Nanobody mutations against a DUF771 domain-containing protein

Target, a bacterial DUF771 domain-containing protein: MSQTIEINTPLQILIPSHLKVVEIEEYESLKKKDLMGKTWTMENLKDQLKTTDEDWIKEKILYPNRDILDVRNGGFVRYSKGKGNPWKFNALEMAKYLQDNWADIMSD

Starting nanobody, numbered sequentially: QVQLVESGGGLVQAGGSLRLSCTASGYISNIKNGAWYRQAPGKERELVAAILGKKFKMYADSVKGRFTISRDNTKNTVSLQMDSLKPEDTAVYYCNARIRLSGSGGTERFWGQGTQVTVSS

The two are predicted to dock like this:
């Protein structure tokens, strides 16, 4: 049989002077503002994924979901048509996508 | 052979709710992504919602905050919860999914046949 103990007394926690406590909503907002309105290139995406293999990025992330990710369909990726038409990514949306799908992207 | 079977459509009054369901059947390993599209009479088919991988969700601006896409990997099902329905949501709703086939079949994209959603004022 398991037992539980409830604590009904107020607790105090000392926060060191080099740390801050913020609401989770404020923390998430600050992180989003760092990427808000920024455009990533393929080089930025390579740096974020710590890879130089552009073909891997295209085959794992970009080509399979083009019908949804393409900006012409309401997505956040401008698909390259070759020279003079470089890849562009909405930085905030791409970062969120990478975070949410990291395990699937890195698995084979 | 793989099929996507849609259910949950029907007639509902404005302000009401419906839940669409799309189940993949056949020789499949797993669903890679899922999406719901809709087409109203006289209009082009439009993306309503998508779920890419396990968690990344996208919504058309016209349904954001009212519709919720989800998936159940154990049941091979992609669902669309539609709340606060409006007459302009009236359309045929189509399920679309990229599905990894069992064995050596690879990954392919499939469409459902569509389910009618009618929202009366």
């Amino acid at each position: 049989m398991s037992q539980t103990i409830e604590i009904n007394t107020p607790l105090q926690i000392l926060i060191p002077s080099h740390l801050k406590v913020v609401e989770i909503e404020e923390y998430e907002s600050l992180k989003k503002k760092d990427l808000m309105g920024k455009t990533w290139t393929m080089e930025n995406l390579k740096d974020q994924l710590k890879t130089t293999d552009e073909d891997w990025i295209k085959e794992k992330i970009l080509y399979p979901n083009r019908d949804i990710l393409d900006v012409r369909n309401g997505g956040f990726v401008r698909y390259s048509k070759g020279k003079g038409n470089p890849w562009k990514f909405n930085a905030l949306e791409m970062a969120k996508y990478l975070q949410d799908n990291w395990a699937d992207i890195m698995s084979d | 052979q793989v099929q996507l079977v849609e259910s949950g459509g029907g007639l509902v009054q404005a302000g009401g709710s419906l839940r669409l369901s799309c189940t993949a059947s056949g020789y499949i390993s797993n669903i890679k992504n899922g999406a719901w599209y809709r087409q109203a009479p006289g209009k082009e088919r439009e993306l309503v919602a998508a779920i890419l991988g396990k968690k990344f969700k996208m919504y058309a601006d016209s349904v954001k905050g009212r519709f919720t896409i989800s998936r159940d990997n154990t049941k091979n099902t992609v669902s669309l919860q539609m709340d606060s329905l409006k007459p302009e949501d009236t359309a045929v709703y189509y399920c679309n999914a990229r599905i990894r086939l069992s064995g050596s079949g690879g990954t392919e994209r499939f469409w459902g046949q569509g389910t009618q959603v009618t929202v009366s004022s």

All structures and binding effects described here are predicted by computer rather than measured in a laboratory.

1. Q: What does G53V/F56I, in the binder's CDR2, do to the starting design?

A: Predicted binding is about the same, so the start remains the current lead. The pose shifts. Val53 meets target Pro64 and hydrogen-bonds through its backbone to Asn65. Where Phe56 lay against target Phe76, Lys96 and Tyr97, Ile56 touches Tyr97, Asn101 and Ile105.

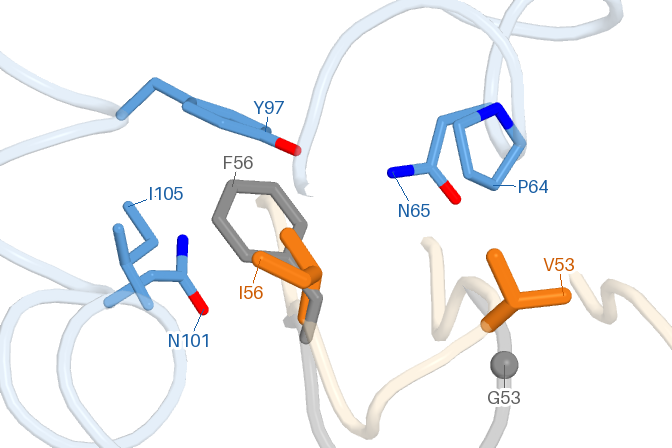
G53V/F56I near target Pro64, Asn65 and Tyr97, with the old binder laid onto the new pose, old side chains gray, new ones orange and target residues blue. Each close-up shows one of several predicted models, with close polar atoms joined by dashes; a bond that most other predictions lack is treated as absent in the text.

2. Q: What about F56I alone?

A: This is a poorer predicted binder and is dropped. It cannot be placed reliably on the target. The aromatic ring probably suits target Phe76 and Tyr97 better, and Val53 may have offset its loss in step 1.

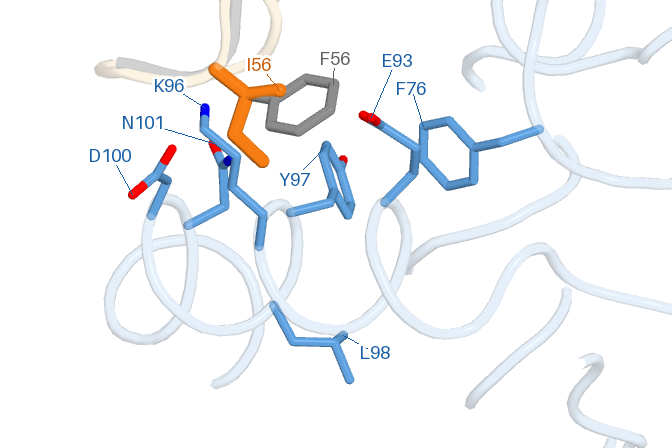
F56I laid onto the earlier pose, near target Phe76, Lys96 and Tyr97.

3. Q: How does G106T, in CDR3, fare?

A: Predicted binding hardly changes, and the current lead stays. Neither glycine nor threonine here makes lasting contact with the target.

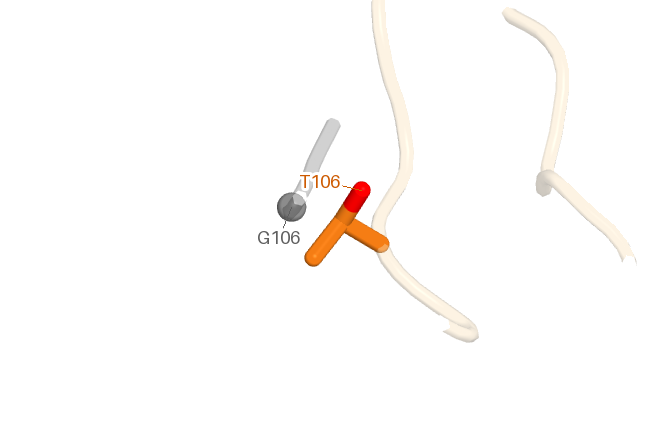
G106T, with no target residue close enough to draw.

4. Q: What follows from N33V/M58V, in CDR1 and CDR2?

A: The result is a far better predicted binder and becomes the current lead. Val33 gives up a hydrogen bond to target Asn65 and only grazes Asn65 and Ile68, while Val58 keeps methionine's contact with Ile68. Binder Leu47 gains target Asn73, Leu52 gains Asn65, and Lys55 forms a salt bridge with Asp100, though Arg98 loses its packing against Pro64. Compact hydrophobic side chains may seat the binder better around Ile68, but neither mutation can be credited alone.

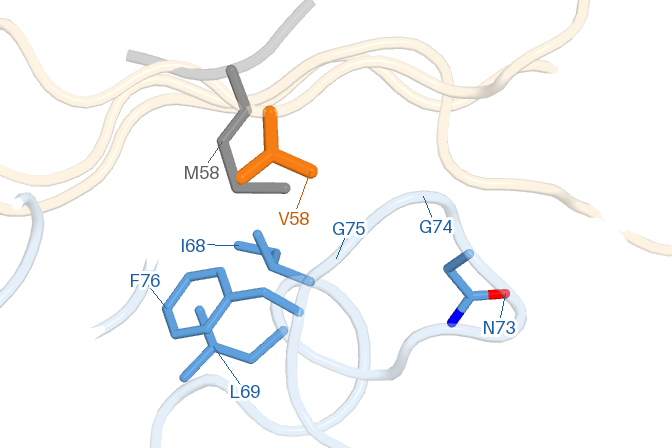
M58V near target Ile68, Leu69 and Phe76.

5. Q: How does L52I/R109K, in CDR2 and CDR3, compare?

A: It is a better predicted binder and takes over as the current lead. Ile52 still rests against target Asn65, Ile68 and Tyr97 but loses the backbone hydrogen bond to Asn101. Lys109 merely brushes target Pro64, whose backbone the arginine hydrogen-bonded. Binder Phe56 adds contact with target Asp100. These contacts do not clearly explain the gain.

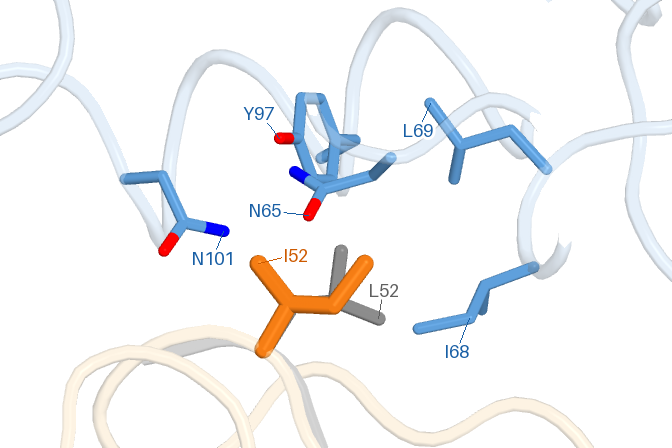
L52I near target Asn65, Ile68 and Tyr97.

6. Q: What does G106T do in this background?

A: The variant is an equally good predicted binder and is not kept. Position 106 again has no steady partner on the target.

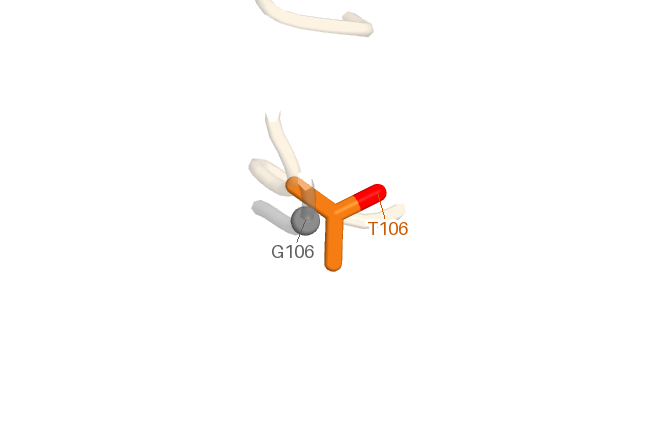
G106T, with no target residue within drawing range.

7. Q: What is the effect of F56V?

A: It gives a far poorer predicted binder and is discarded. Val56 retains target Phe76, Tyr97 and Asp100 but loses Lys96, and binder Lys55 loses its salt bridge to Asp100. New contacts from binder Lys32 and Val58 do not compensate. Valine probably fills too little of the ring's space.

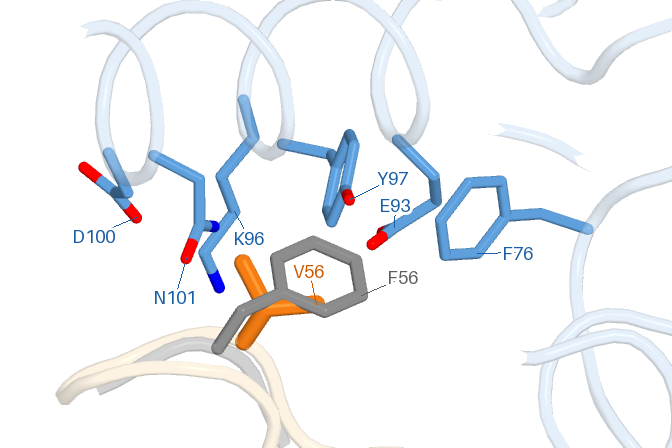
F56V near target Phe76, Lys96, Tyr97 and Asp100.

8. Q: How does F56M/R98H, in CDR2 and CDR3, turn out?

A: A far poorer predicted binder results, so the current lead stands. No dependable pose emerges. The variant loses both the ring beside target Phe76 and Tyr97 and the arginine that skimmed Pro64 and Asn65, and either loss could be responsible.

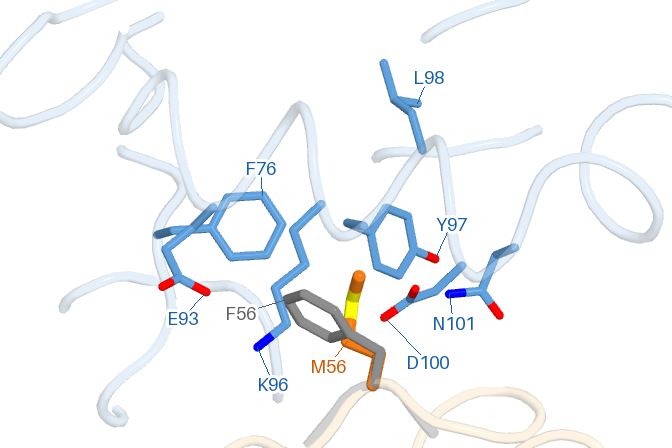
F56M laid onto the earlier pose, near target Phe76, Lys96 and Tyr97.

9. Q: What happens with R98V?

A: This too is a far poorer predicted binder, with an uncertain placement, and is rejected. Arg98's faint contacts with target Pro64 and Asn65 do not explain so large a drop. Its length or positive charge may matter.

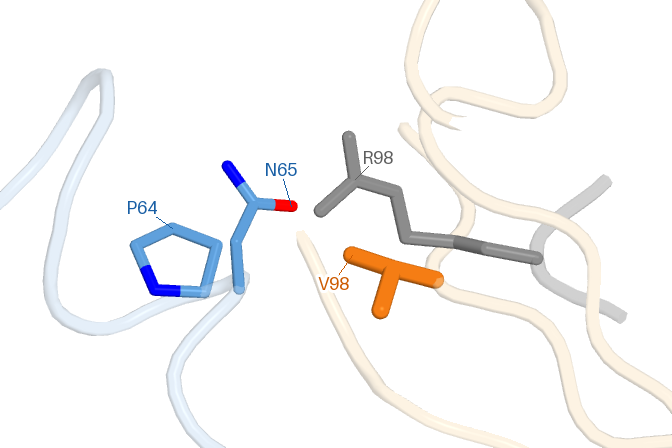
R98V near target Pro64 and Asn65.

10. Q: What does the CDR2 pair F56Y/V58I do?

A: It makes a poorer predicted binder and is not adopted. Tyr56 keeps the ring's contacts and hydrogen-bonds to target Glu93. Ile58 extends beyond target Ile68 to Leu69 and Gly75, and binder Lys109 pairs with Asp67. The added contacts leave the decline unexplained, though either larger side chain might crowd the fit.

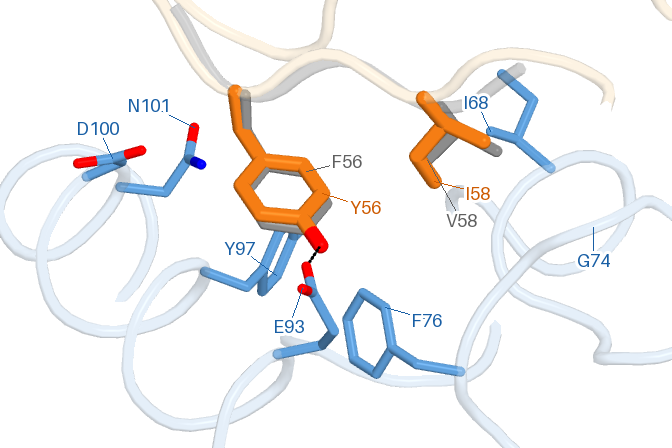
F56Y/V58I near target Ile68, Phe76, Glu93 and Tyr97.

11. Q: How does I52V/R98L compare?

A: The pair yields a far poorer predicted binder and is set aside. Its position on the target is unresolved. Val52 shortens the side chain lying against target Ile68 and Tyr97, while Leu98 removes a charge. Step 9 suggests that losing Arg98 could suffice.

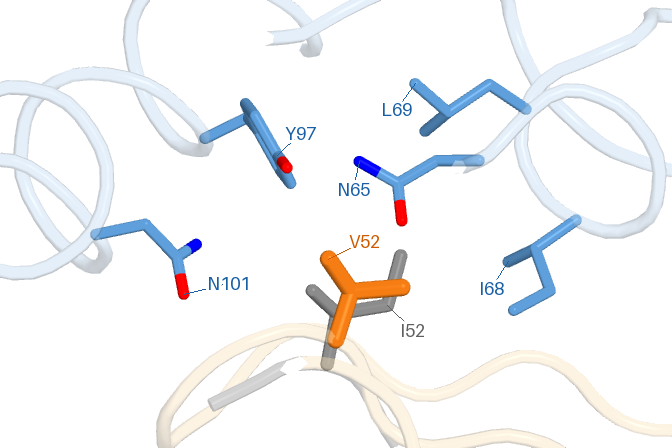
I52V near target Asn65, Ile68 and Tyr97.

12. Q: What comes of K32Y/V33I, in CDR1?

A: The current lead stays, since this is a far poorer predicted binder. No trustworthy pose is found. Tyrosine cannot reproduce Lys32's salt bridge to target Asp104, and Ile33 adds bulk near target Asn65 and Ile68. The two effects cannot be separated.

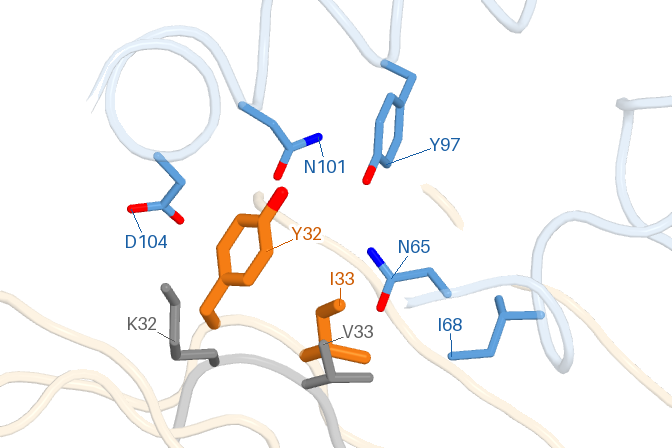
K32Y/V33I near target Asn65, Ile68 and Asp104.

13. Q: What about R98K?

A: Predicted binding is essentially level, and arginine is retained. Lys98 hydrogen-bonds to target Asn65 and the backbone of Pro64, both of which Arg98 only grazed. Compared with valine, this suggests that a long, positive side chain suits the position.

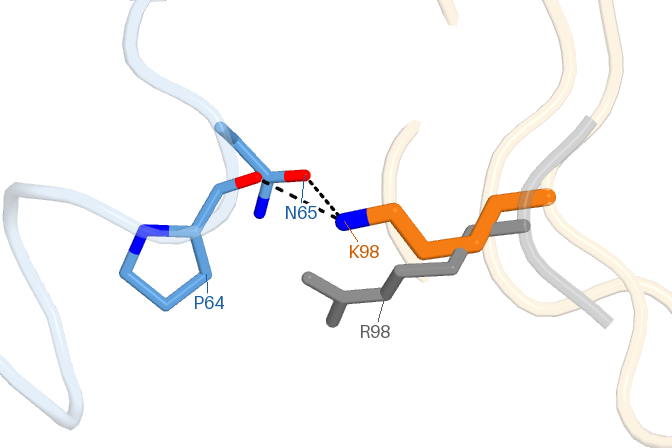
R98K near target Pro64 and Asn65.

14. Q: What does G34M, in CDR1, do?

A: It produces a better predicted binder, which becomes the current lead. Neither residue at 34 steadily touches the target. However, binder Arg98 gains a salt bridge to target Asp67 and packing against Ile68, while Ile52 loses Asn65. Methionine may act indirectly, filling space within the nanobody and helping to position Arg98.

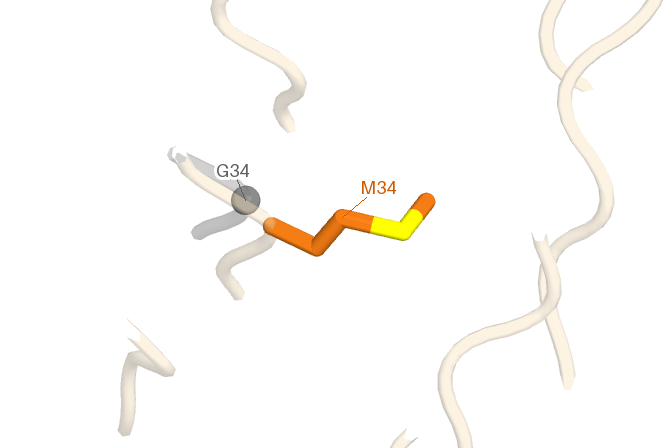
G34M, with no target residue near enough to show.

15. Q: How does G105S, in CDR3, fare?

A: It is neither a better nor a poorer predicted binder and is not carried forward. Like its neighbor 106, position 105 makes no consistent target contact with either residue.

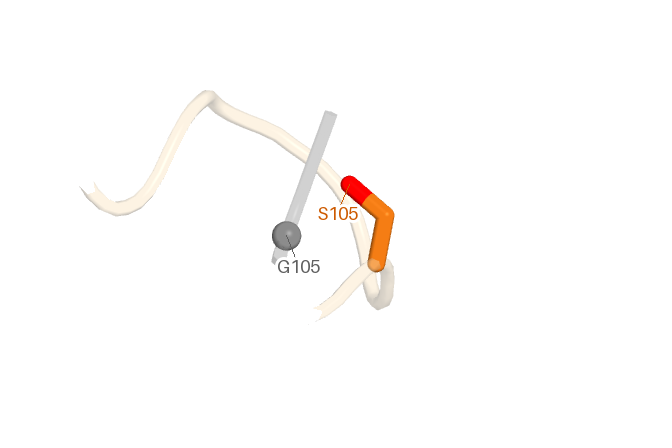
G105S, with the old binder laid onto the new pose and no target residue close enough to draw.

16. Q: What is the effect of R98I?

A: The variant is a far poorer predicted binder, so Arg98 stays. The arginine hydrogen-bonds to target Asn65, pairs with Asp67 and leans on Ile68, whereas Ile98 scarcely reaches Asn65. Binder Ile52 regains Asn65, but that apparently cannot replace the polar interactions.

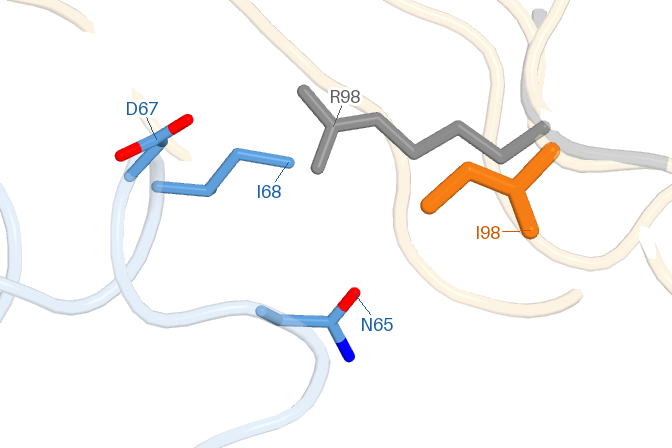
R98I near target Asn65, Asp67 and Ile68.

17. Q: What happens with F56L?

A: Leucine makes a far poorer predicted binder and is rejected. It keeps target Phe76, Lys96 and Tyr97 but loses Asp100, while binder Val58 picks up Gly74. With so many contacts preserved, the flat ring's shape probably matters more than hydrophobicity alone.

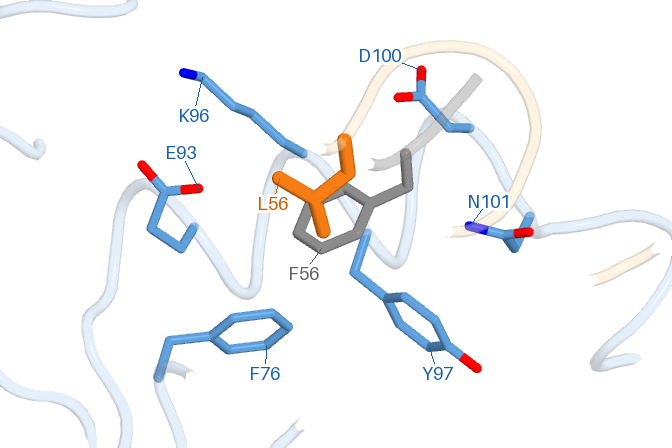
F56L near target Phe76, Lys96, Tyr97 and Asp100.

18. Q: How does I52L/F56M compare?

A: It is a poorer predicted binder, leaving the current lead in place. Leu52 trades target Leu69 for Asn65, and Met56 trades target Asp100 for Glu93. Losing the ring is a plausible cause, although the reversion at 52 may contribute.

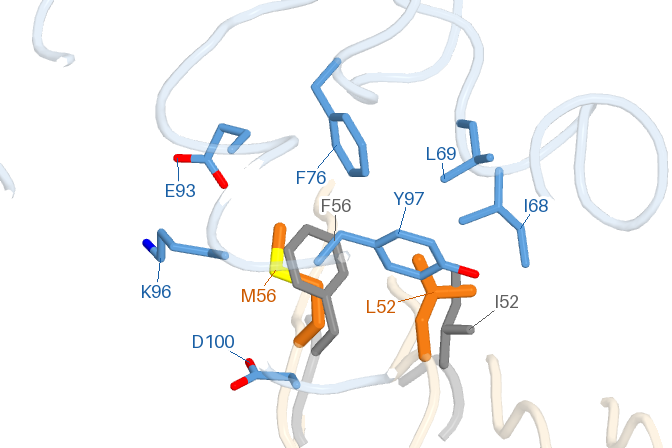
I52L/F56M near target Ile68, Leu69, Phe76 and Tyr97.

The best design comes from step 14 and carries N33V/G34M/L52I/M58V/R109K. It is a far better predicted binder than the start, with a confidently modelled interface.

Final sequence: QVQLVESGGGLVQAGGSLRLSCTASGYISNIKVMAWYRQAPGKERELVAAIIGKKFKVYADSVKGRFTISRDNTKNTVSLQMDSLKPEDTAVYYCNARIRLSGSGGTEKFWGQGTQVTVSS

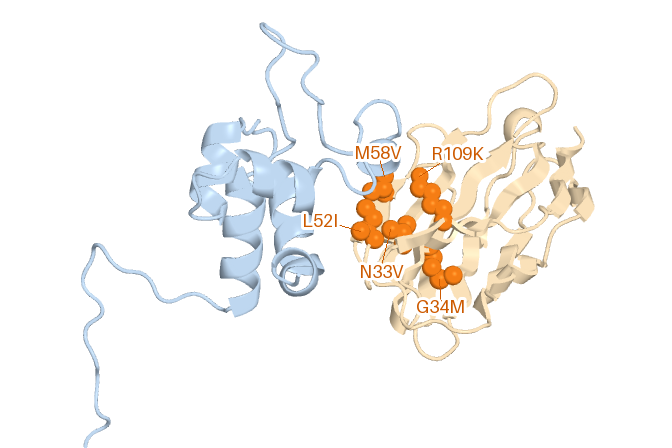
The final complex, with the target pale blue, the binder pale orange and side chains that differ from the start as orange spheres.

Against this target, the predictions favor hydrophobic coverage of a largely helical surface, supported by positive side chains. Binder Phe56 lies against target Phe76, Lys96, Tyr97 and Asp100, and no replacement improves on it. Binder Leu47, Ala50, Ile52 and Val58 gather around target Ile68, with Ile52 also reaching Leu69 and Tyr97.

Position 98 favors a long, positive side chain: arginine engages target Asn65 and Asp67, and lysine performs similarly before Met34 is added. Binder Tyr37 also hydrogen-bonds to Asp67, while Lys32 pairs with target Asp104 and Lys55 sits against Asp100. Met34 appears to help indirectly, whereas Val33 and Lys109 arrive only in paired mutations, so their own value is uncertain.

The predictions argue against aliphatic replacements at 56 and uncharged, hydrophobic ones at 98, and more tentatively against K32Y/V33I and F56Y/V58I, whose individual effects are unknown. Small substitutions at 105 and 106 offer no predicted gain.